# Side-chain recognition of a Flavobacterium sigma factor sensor

The target is the sensor of an ECF-type sigma factor from Flavobacterium.

Target sequence: MKIKNILPILLFLTSFPFYAQNEKTNQKLEKIKAYKISFLNEELELASAEAEKFWPLYHAYEEKKYKLRHEKMETYLQKLSDDTINSTSEKQARALLSQMENTNRALYLLRKNYLSSLRQVLPAKKIVRLIKSEKDFNRKLLKQYRDKAGKK

Starting minibinder sequence: MKDYKITKTDKFVFRTIADELKEMAAPDGDDPELIELAELLEKLANNEEESEEGREEAQEILDDISEVFDFDPEELLEIFREIFYDFTF

Folding the sequences together gives this model.
């Protein structure tokens, strides 16, 4: 059962050129991504036809979300300190507000378009399970502290 | 380039995750490692980073947590920020 679903995931991982997938050297975060993929594969129980269409959408969404959070949202959050605000001109403040609004709109539209595309590929029940499973993964990641602290 | 700092925004990240950890443990109250992590994150959230002693304490706490998770501190902060965004938005 679970073994049958692992093969399509491995094909997707091996299909992505290492060069195109990640130019950065953050290997630990890539291992977390692989762990999440394995977890979602177990939770969703995707048929082969579903998996062939789902995983490309998932990876494209995750890449775009990461870029927006890392390149856009993190940048303007750093500008929200009291010292920075106090030294910001009115013109700079209006530009900052525009950047915040544009980033939030982009993230909203990205998620909306992603979920819309998923509805053409997966039954709604599996999409709801995906949303729940992503929250479950974050909790599972935090619970690793318990397992690793107990072993040392 | 790999220089990292704990920001005032990160204090909200730590407190939010600490609250989630307490909820994860609360039904039974029997998960001392998750409560330990929550307490460490609360110490980070309440840390007085303006003093040298406060900065050293925060660094030591983050280093200890990072060693358990087997990430460097910059990677762990990025993971915690992503978890925070998933919990809040």
């Amino acid at each position: 059962m679970k073994i049958k679903n692992i093969l399509p995931i491995l094909l997707f991982l091996t299909s992505f050129p290492f060069y195109a997938q990640n130019e950065k050297t953050n290997q630990k975060l890539e291992k977390i991504k692989a762990y999440k993929i394995s977890f979602l594969n177990e939770e969703l129980e995707l048929a082969s036809a579903e998996a062939e269409k789902f995983w490309p959408l998932y990876h494209a969404y995750e890449e775009k979300k990461y870029k927006l959070r890392h390149e856009k949202m993190e940048t303007y959050l750093q500008k929200l300190s009291d010292d920075t605000i106090n030294s910001t001109s009115e013109k700079q403040a209006r530009a900052l507000l525009s950047q915040m609004e544009n980033t939030n709109r982009a993230l909203y539209l990205l998620r909306k378009n992603y979920l819309s595309s998923l509805r053409q590929v997966l039954p709604a029940k599996k999409i709801v399970r995906l949303i729940k499973s992503e929250k479950d993964f974050n909790r599972k990641l935090l619970k690793q502290y318990r397992d690793k602290a107990g072993k040392k | 380039m790999k220089d990292y700092k704990i920001t005032k925004t990160d204090k909200f990240v730590f407190r939010t995750i600490a609250d989630e950890l307490k909820e994860m443990a609360a039904p039974d109250g029997d998960d001392p490692e998750l409560i330990e992590l929550a307490e460490l994150l609360e110490k980070l959230a309440n840390n007085e980073e303006e003093s040298e002693e406060g900065r050293e304490e925060a660094q030591e706490i983050l280093d200890d947590i990072s060693e358990v998770f087997d990430f460097d501190p910059e990677e762990l902060l990025e993971i915690f920020r992503e978890i925070f965004y998933d919990f809040t938005f």

All structures and binding effects described here are predicted by computation, not measured.

## 1. T9Y and I65T

The T9Y/I65T mutant is predicted to bind far less avidly than the starting design, which remains the reference. On the binder's first helix, Y9 rests against target L77 and Q78, where threonine only grazed L77. On the third helix, T65 sits closer to target Y145 than isoleucine did. These added contacts do not explain the loss.

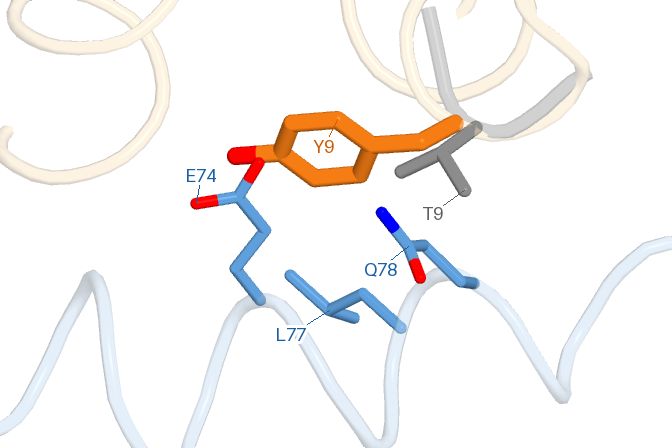
T9Y near target E74, L77 and Q78, with the old side chain overlaid in gray, the new one in orange and target residues in blue. In every panel, a dashed line is a polar contact in that particular model; the discussion ignores those that don't recur across predictions.

## 2. K8E, T9M, P27E and E33I

The predicted effect of K8E, T9M, P27E and E33I on binding is positive, and this mutant becomes the reference. On the first helix, E8 reaches target S81, M9 settles against target L77, and E27 forms a salt bridge with target R139. On the second, I33 keeps the glutamate's contacts with target Y145 and R146, though not A149. Binder E23 and D28 also pair with target R139 and K143. Better charge complementarity may contribute, but no single mutation can be credited.

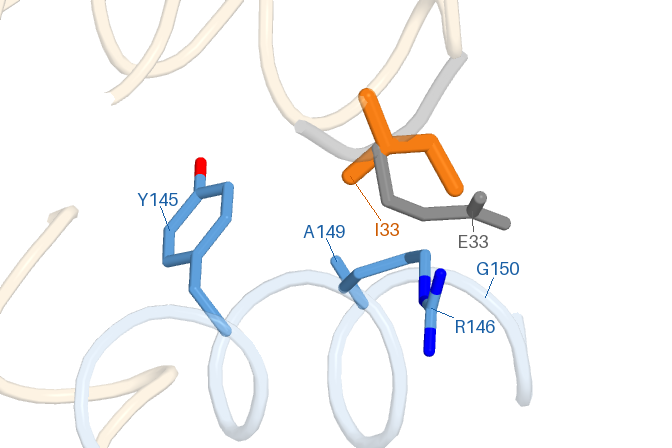
E33I beside target Y145, R146, A149 and G150.

## 3. E20D, E27M, D72E and E82Q

Combining E20D, E27M, D72E and E82Q is likely a major setback, and the reference stands. Binder D20 retains the salt bridge to target R139, but M27 cannot. On the fourth helix, Q82 gives up a salt bridge to target R69 and a hydrogen bond to H70. Loop position 72 has no lasting contact either way. The lost ion pairs are a plausible cause.

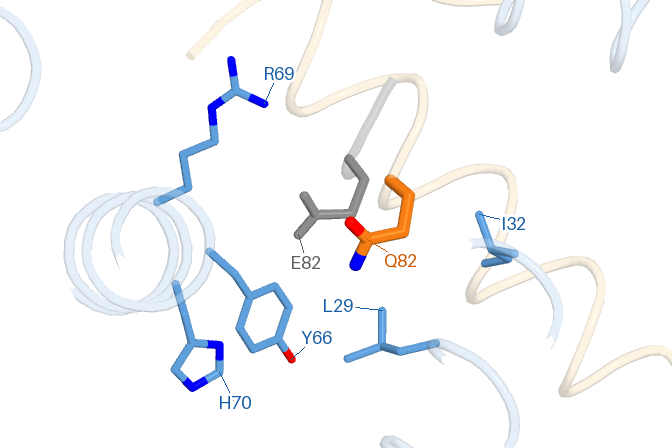
E82Q among target L29, I32, Y66, R69 and H70.

## 4. E20R and I65L

The E20R/I65L mutant is expected to bind much less avidly than the reference and is dropped. Binder R20 loses the glutamate's salt bridge to target R139, and binder E23 loses its own. Although L65 packs against target Y145, placing a positive charge near an arginine probably disrupts the acidic cluster.

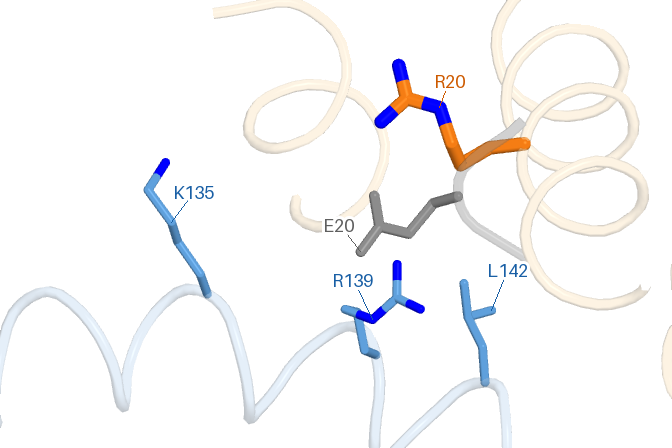
E20R near target K135, R139 and L142.

## 5. L37I and I83Q

The computed effect of L37I with I83Q is negative, so neither is kept. On the second helix, I37 loses leucine's contact with target Y145 and only brushes R146. On the fourth, Q83 hydrogen-bonds to target N138 and touches F137, but leaves L142. The binder shifts, and its I33 and V68 also leave Y145, suggesting that a hydrogen bond poorly repays lost nonpolar packing.

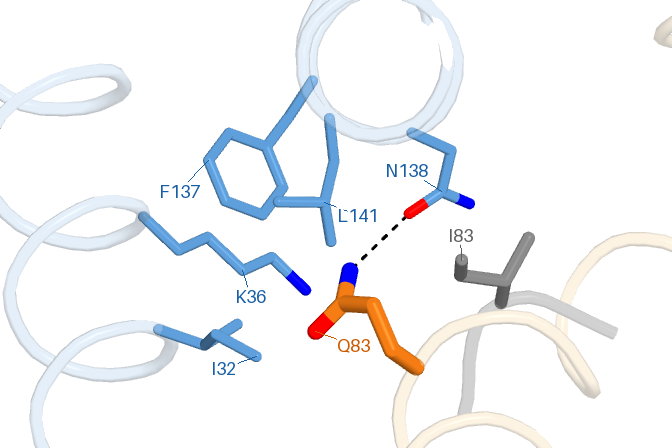
I83Q, with the old binder overlaid, among target I32, K36, F137, N138 and L141.

## 6. E20K, L37M, F69V and F89L

Together, E20K, L37M, F69V and F89L are likely a severe setback, leaving the reference unchanged. Binder K20, like arginine before it, loses target R139. M37 touches target L142 and Y145, while V69 keeps Y145 but lacks the backbone hydrogen bond to K148. Terminal L89 moves to target R69 and K72. The binder shifts and its first helix loses several contacts, consistent with charge reversal being costly, though the mutations cannot be separated.

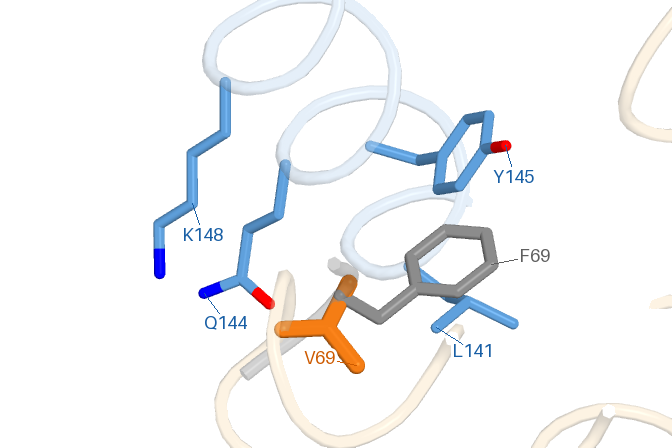
F69V, with the old binder overlaid, beside target L141, Q144, Y145 and K148.

## 7. I17E

The I17E mutant is predicted to bind less avidly than the reference and is set aside. On the first helix, isoleucine packs against target L142, whereas glutamate hardly reaches it and the binder shifts. A carboxylate is a poor partner for leucine, so this position appears to need a nonpolar side chain, even near a basic surface.

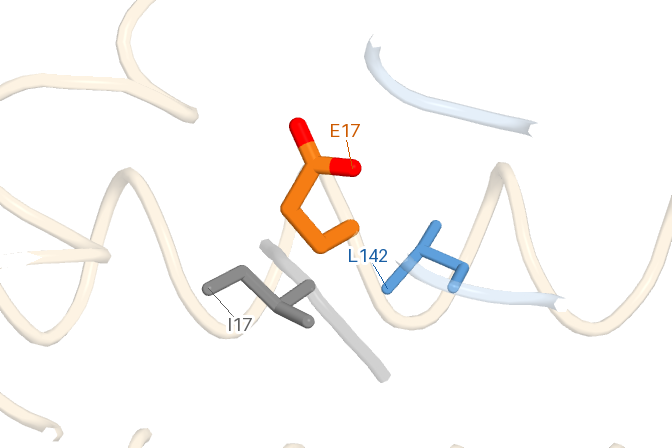
I17E beside target L142.

## 8. L34Y, V68I, F69E and I83M

The modelled effect of L34Y, V68I, F69E and I83M is strongly negative, and the reference holds. Binder Y34 adds contact with target K143, I68 keeps valine's partners, E69 forms a salt bridge with target K148, and M83 adds target L141. However, binder M24 and D28 lose target K143, and I33 loses target Y145. Crowding by tyrosine or removal of the F69 ring could be responsible.

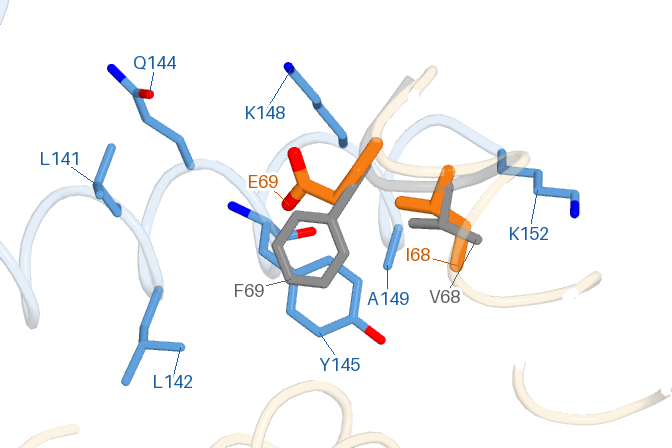
F69E and V68I near target L141, L142, Q144, Y145, K148, A149 and K152.

## 9. E82L and Y85H

Pairing E82L with Y85H is likely a setback, and the pair is discarded. Binder L82 trades polar bonds with target R69 and H70 for packing against L29 and K33. H85 stays against target R69, exchanging M73 for Y66. Binder D86 also loses its salt bridge to R69, so that arginine loses acidic partners, which may explain the decline.

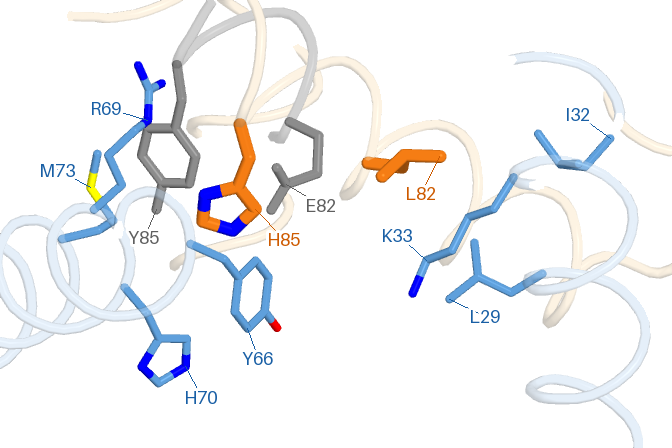
Y85H and E82L among target L29, I32, K33, Y66, R69, H70 and M73.

## 10. D86Y

The D86Y mutant is expected to bind less avidly than the reference and is not retained. Near the end of the fourth helix, aspartate pairs with target K65 and R69 and hydrogen-bonds to N138. Tyrosine instead lies against target E134, K135 and N138. The lost polar bonds apparently outweigh both the new packing and any relief of repulsion from E134.

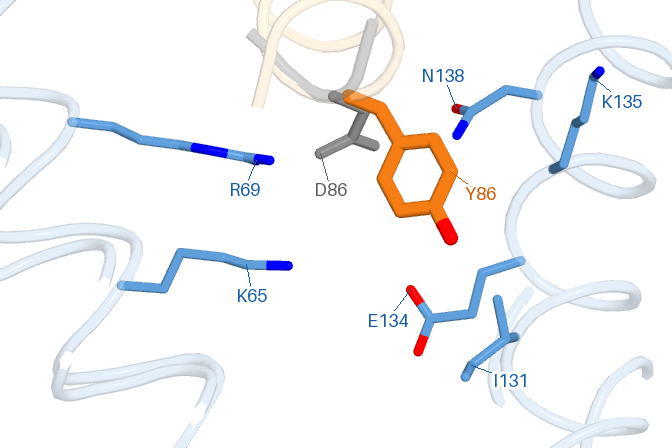
D86Y among target K65, R69, I131, E134, K135 and N138.

## 11. E8V

The predicted effect of E8V on binding is neutral, so the reference keeps E8. Valine preserves the contact with target S81 and adds Q78. This position at the start of the first helix seems not to need a negative charge.

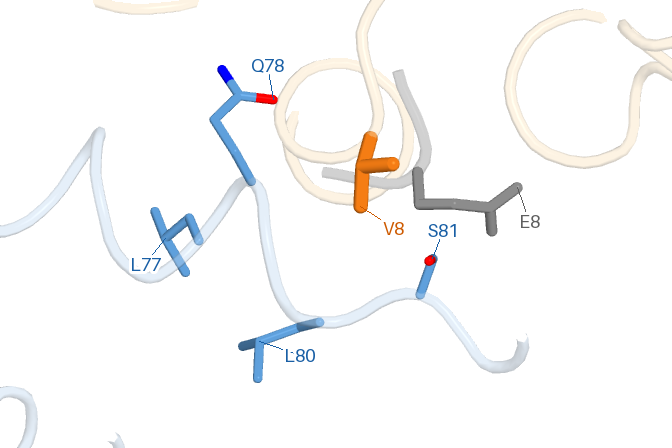
E8V near target L77, Q78, L80 and S81.

## 12. E8R, D31R, I33V and E75R

The combination of E8R, D31R, I33V and E75R is likely a large setback, and the reference stays. No reliable bound arrangement emerges, so the new contacts are unknown. In the reference, binder D31 pairs with target R146, I33 packs against target Y145 and R146, and E75 lies against target K28. Replacing acids with arginines probably creates repulsion from this basic surface.

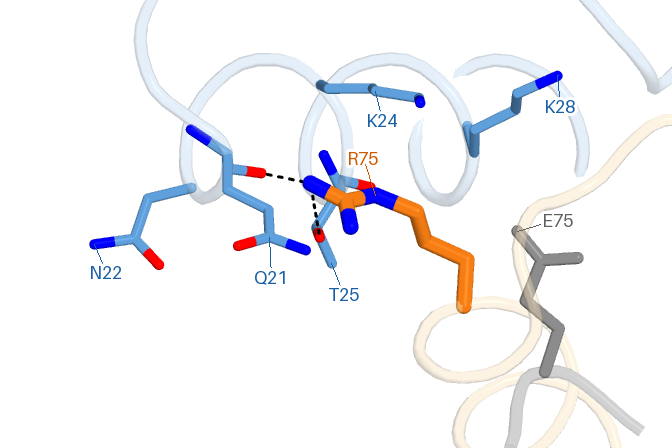
E75R near target Q21, N22, K24, T25 and K28, in an uncertain pose.

## 13. E75N and F89L

The E75N/F89L mutant is predicted to bind less avidly than the reference and is passed over. On the fourth helix, the shorter, neutral N75 only skims target K28, against which glutamate packed. L89 gains a backbone hydrogen bond to target R111, where phenylalanine made only glancing contacts elsewhere. Weaker engagement of K28 or loss of the ring may be the cost.

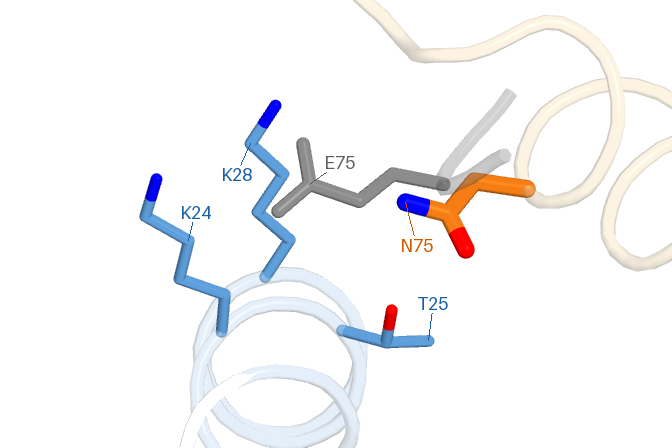
E75N beside target K24, T25 and K28.

## 14. Y85D

The computed effect of Y85D on binding is positive, making this mutant the reference. Tyrosine on the fourth helix lay against target R69 and M73. Aspartate contacts target K65 and takes over the salt bridge to R69 from binder D86. An acid appears to suit this basic pair better than a ring does.

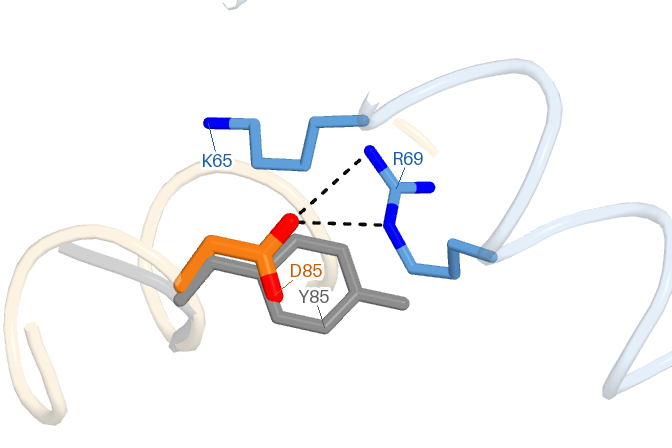
Y85D, with the old binder overlaid, beside target K65 and R69.

## 15. E82M and I83M

E82M with I83M is likely an improvement, and both are carried forward. Binder M82 packs against target K33, giving up salt bridges to K65 and R69 but escaping the like charge of E62. M83 adds target L141 to its contacts with N138 and L142. Removing E82 may be affordable now that D85 pairs with R69, unlike in mutants 3 and 9. I83M also appeared in mutant 8, so neither methionine earns credit alone.

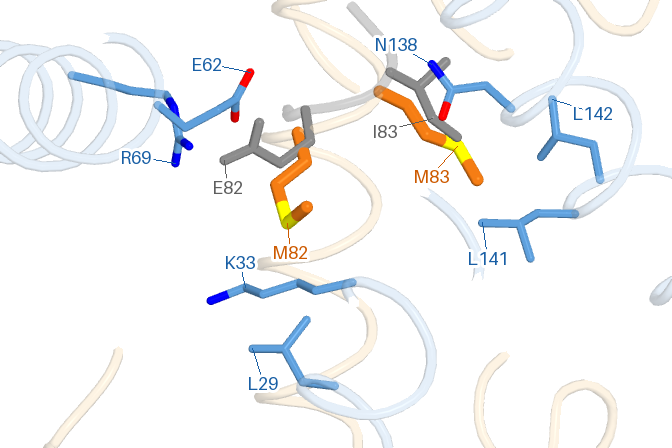
E82M and I83M among target L29, K33, E62, R69, N138, L141 and L142.

## What the target wants

The best design carries K8E, T9M, P27E, E33I, E82M, I83M and Y85D. It is predicted to bind far better than the start, with a confidently modelled interface.

Final sequence: MKDYKITEMDKFVFRTIADELKEMAAEDGDDPILIELAELLEKLANNEEESEEGREEAQEILDDISEVFDFDPEELLEIFRMMFDDFTF

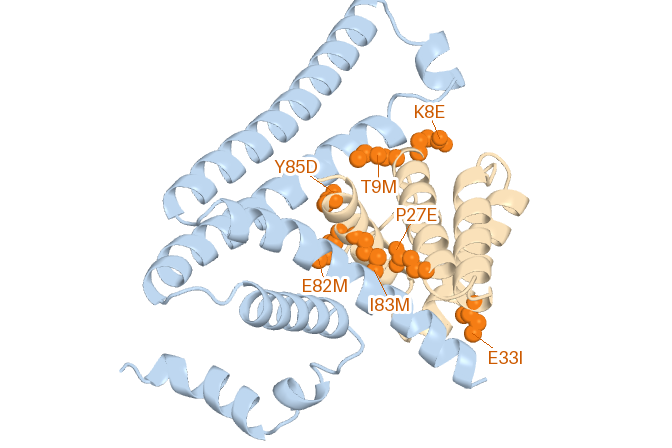
The final complex, with the target pale blue, the binder pale orange and side chains changed from the start as orange spheres.

The predictions favor a nonpolar center. Binder I17, L21, M24, M83 and F87 surround target L142, while I33, L37, I65, V68 and F69 cover target Y145. Of these, only I17 is tested alone.

Around that center they favor acids: binder E20, E23 and E27 for target R139; D28 and D31 for target K143 and R146; D70 and E75 near target K28; and D85 for target R69. Binder D86, which finally pairs with target K36 and hydrogen-bonds to N138, also appears worth keeping. Position 8 accepts glutamate or valine, and position 82 accepts methionine alongside M83 and D85.

The predictions disfavor positive charges facing the target's arginines and lysines, polar replacements against L142, and trading the D86 acid for a bulky ring. Extra contacts alone are no assurance of a better design.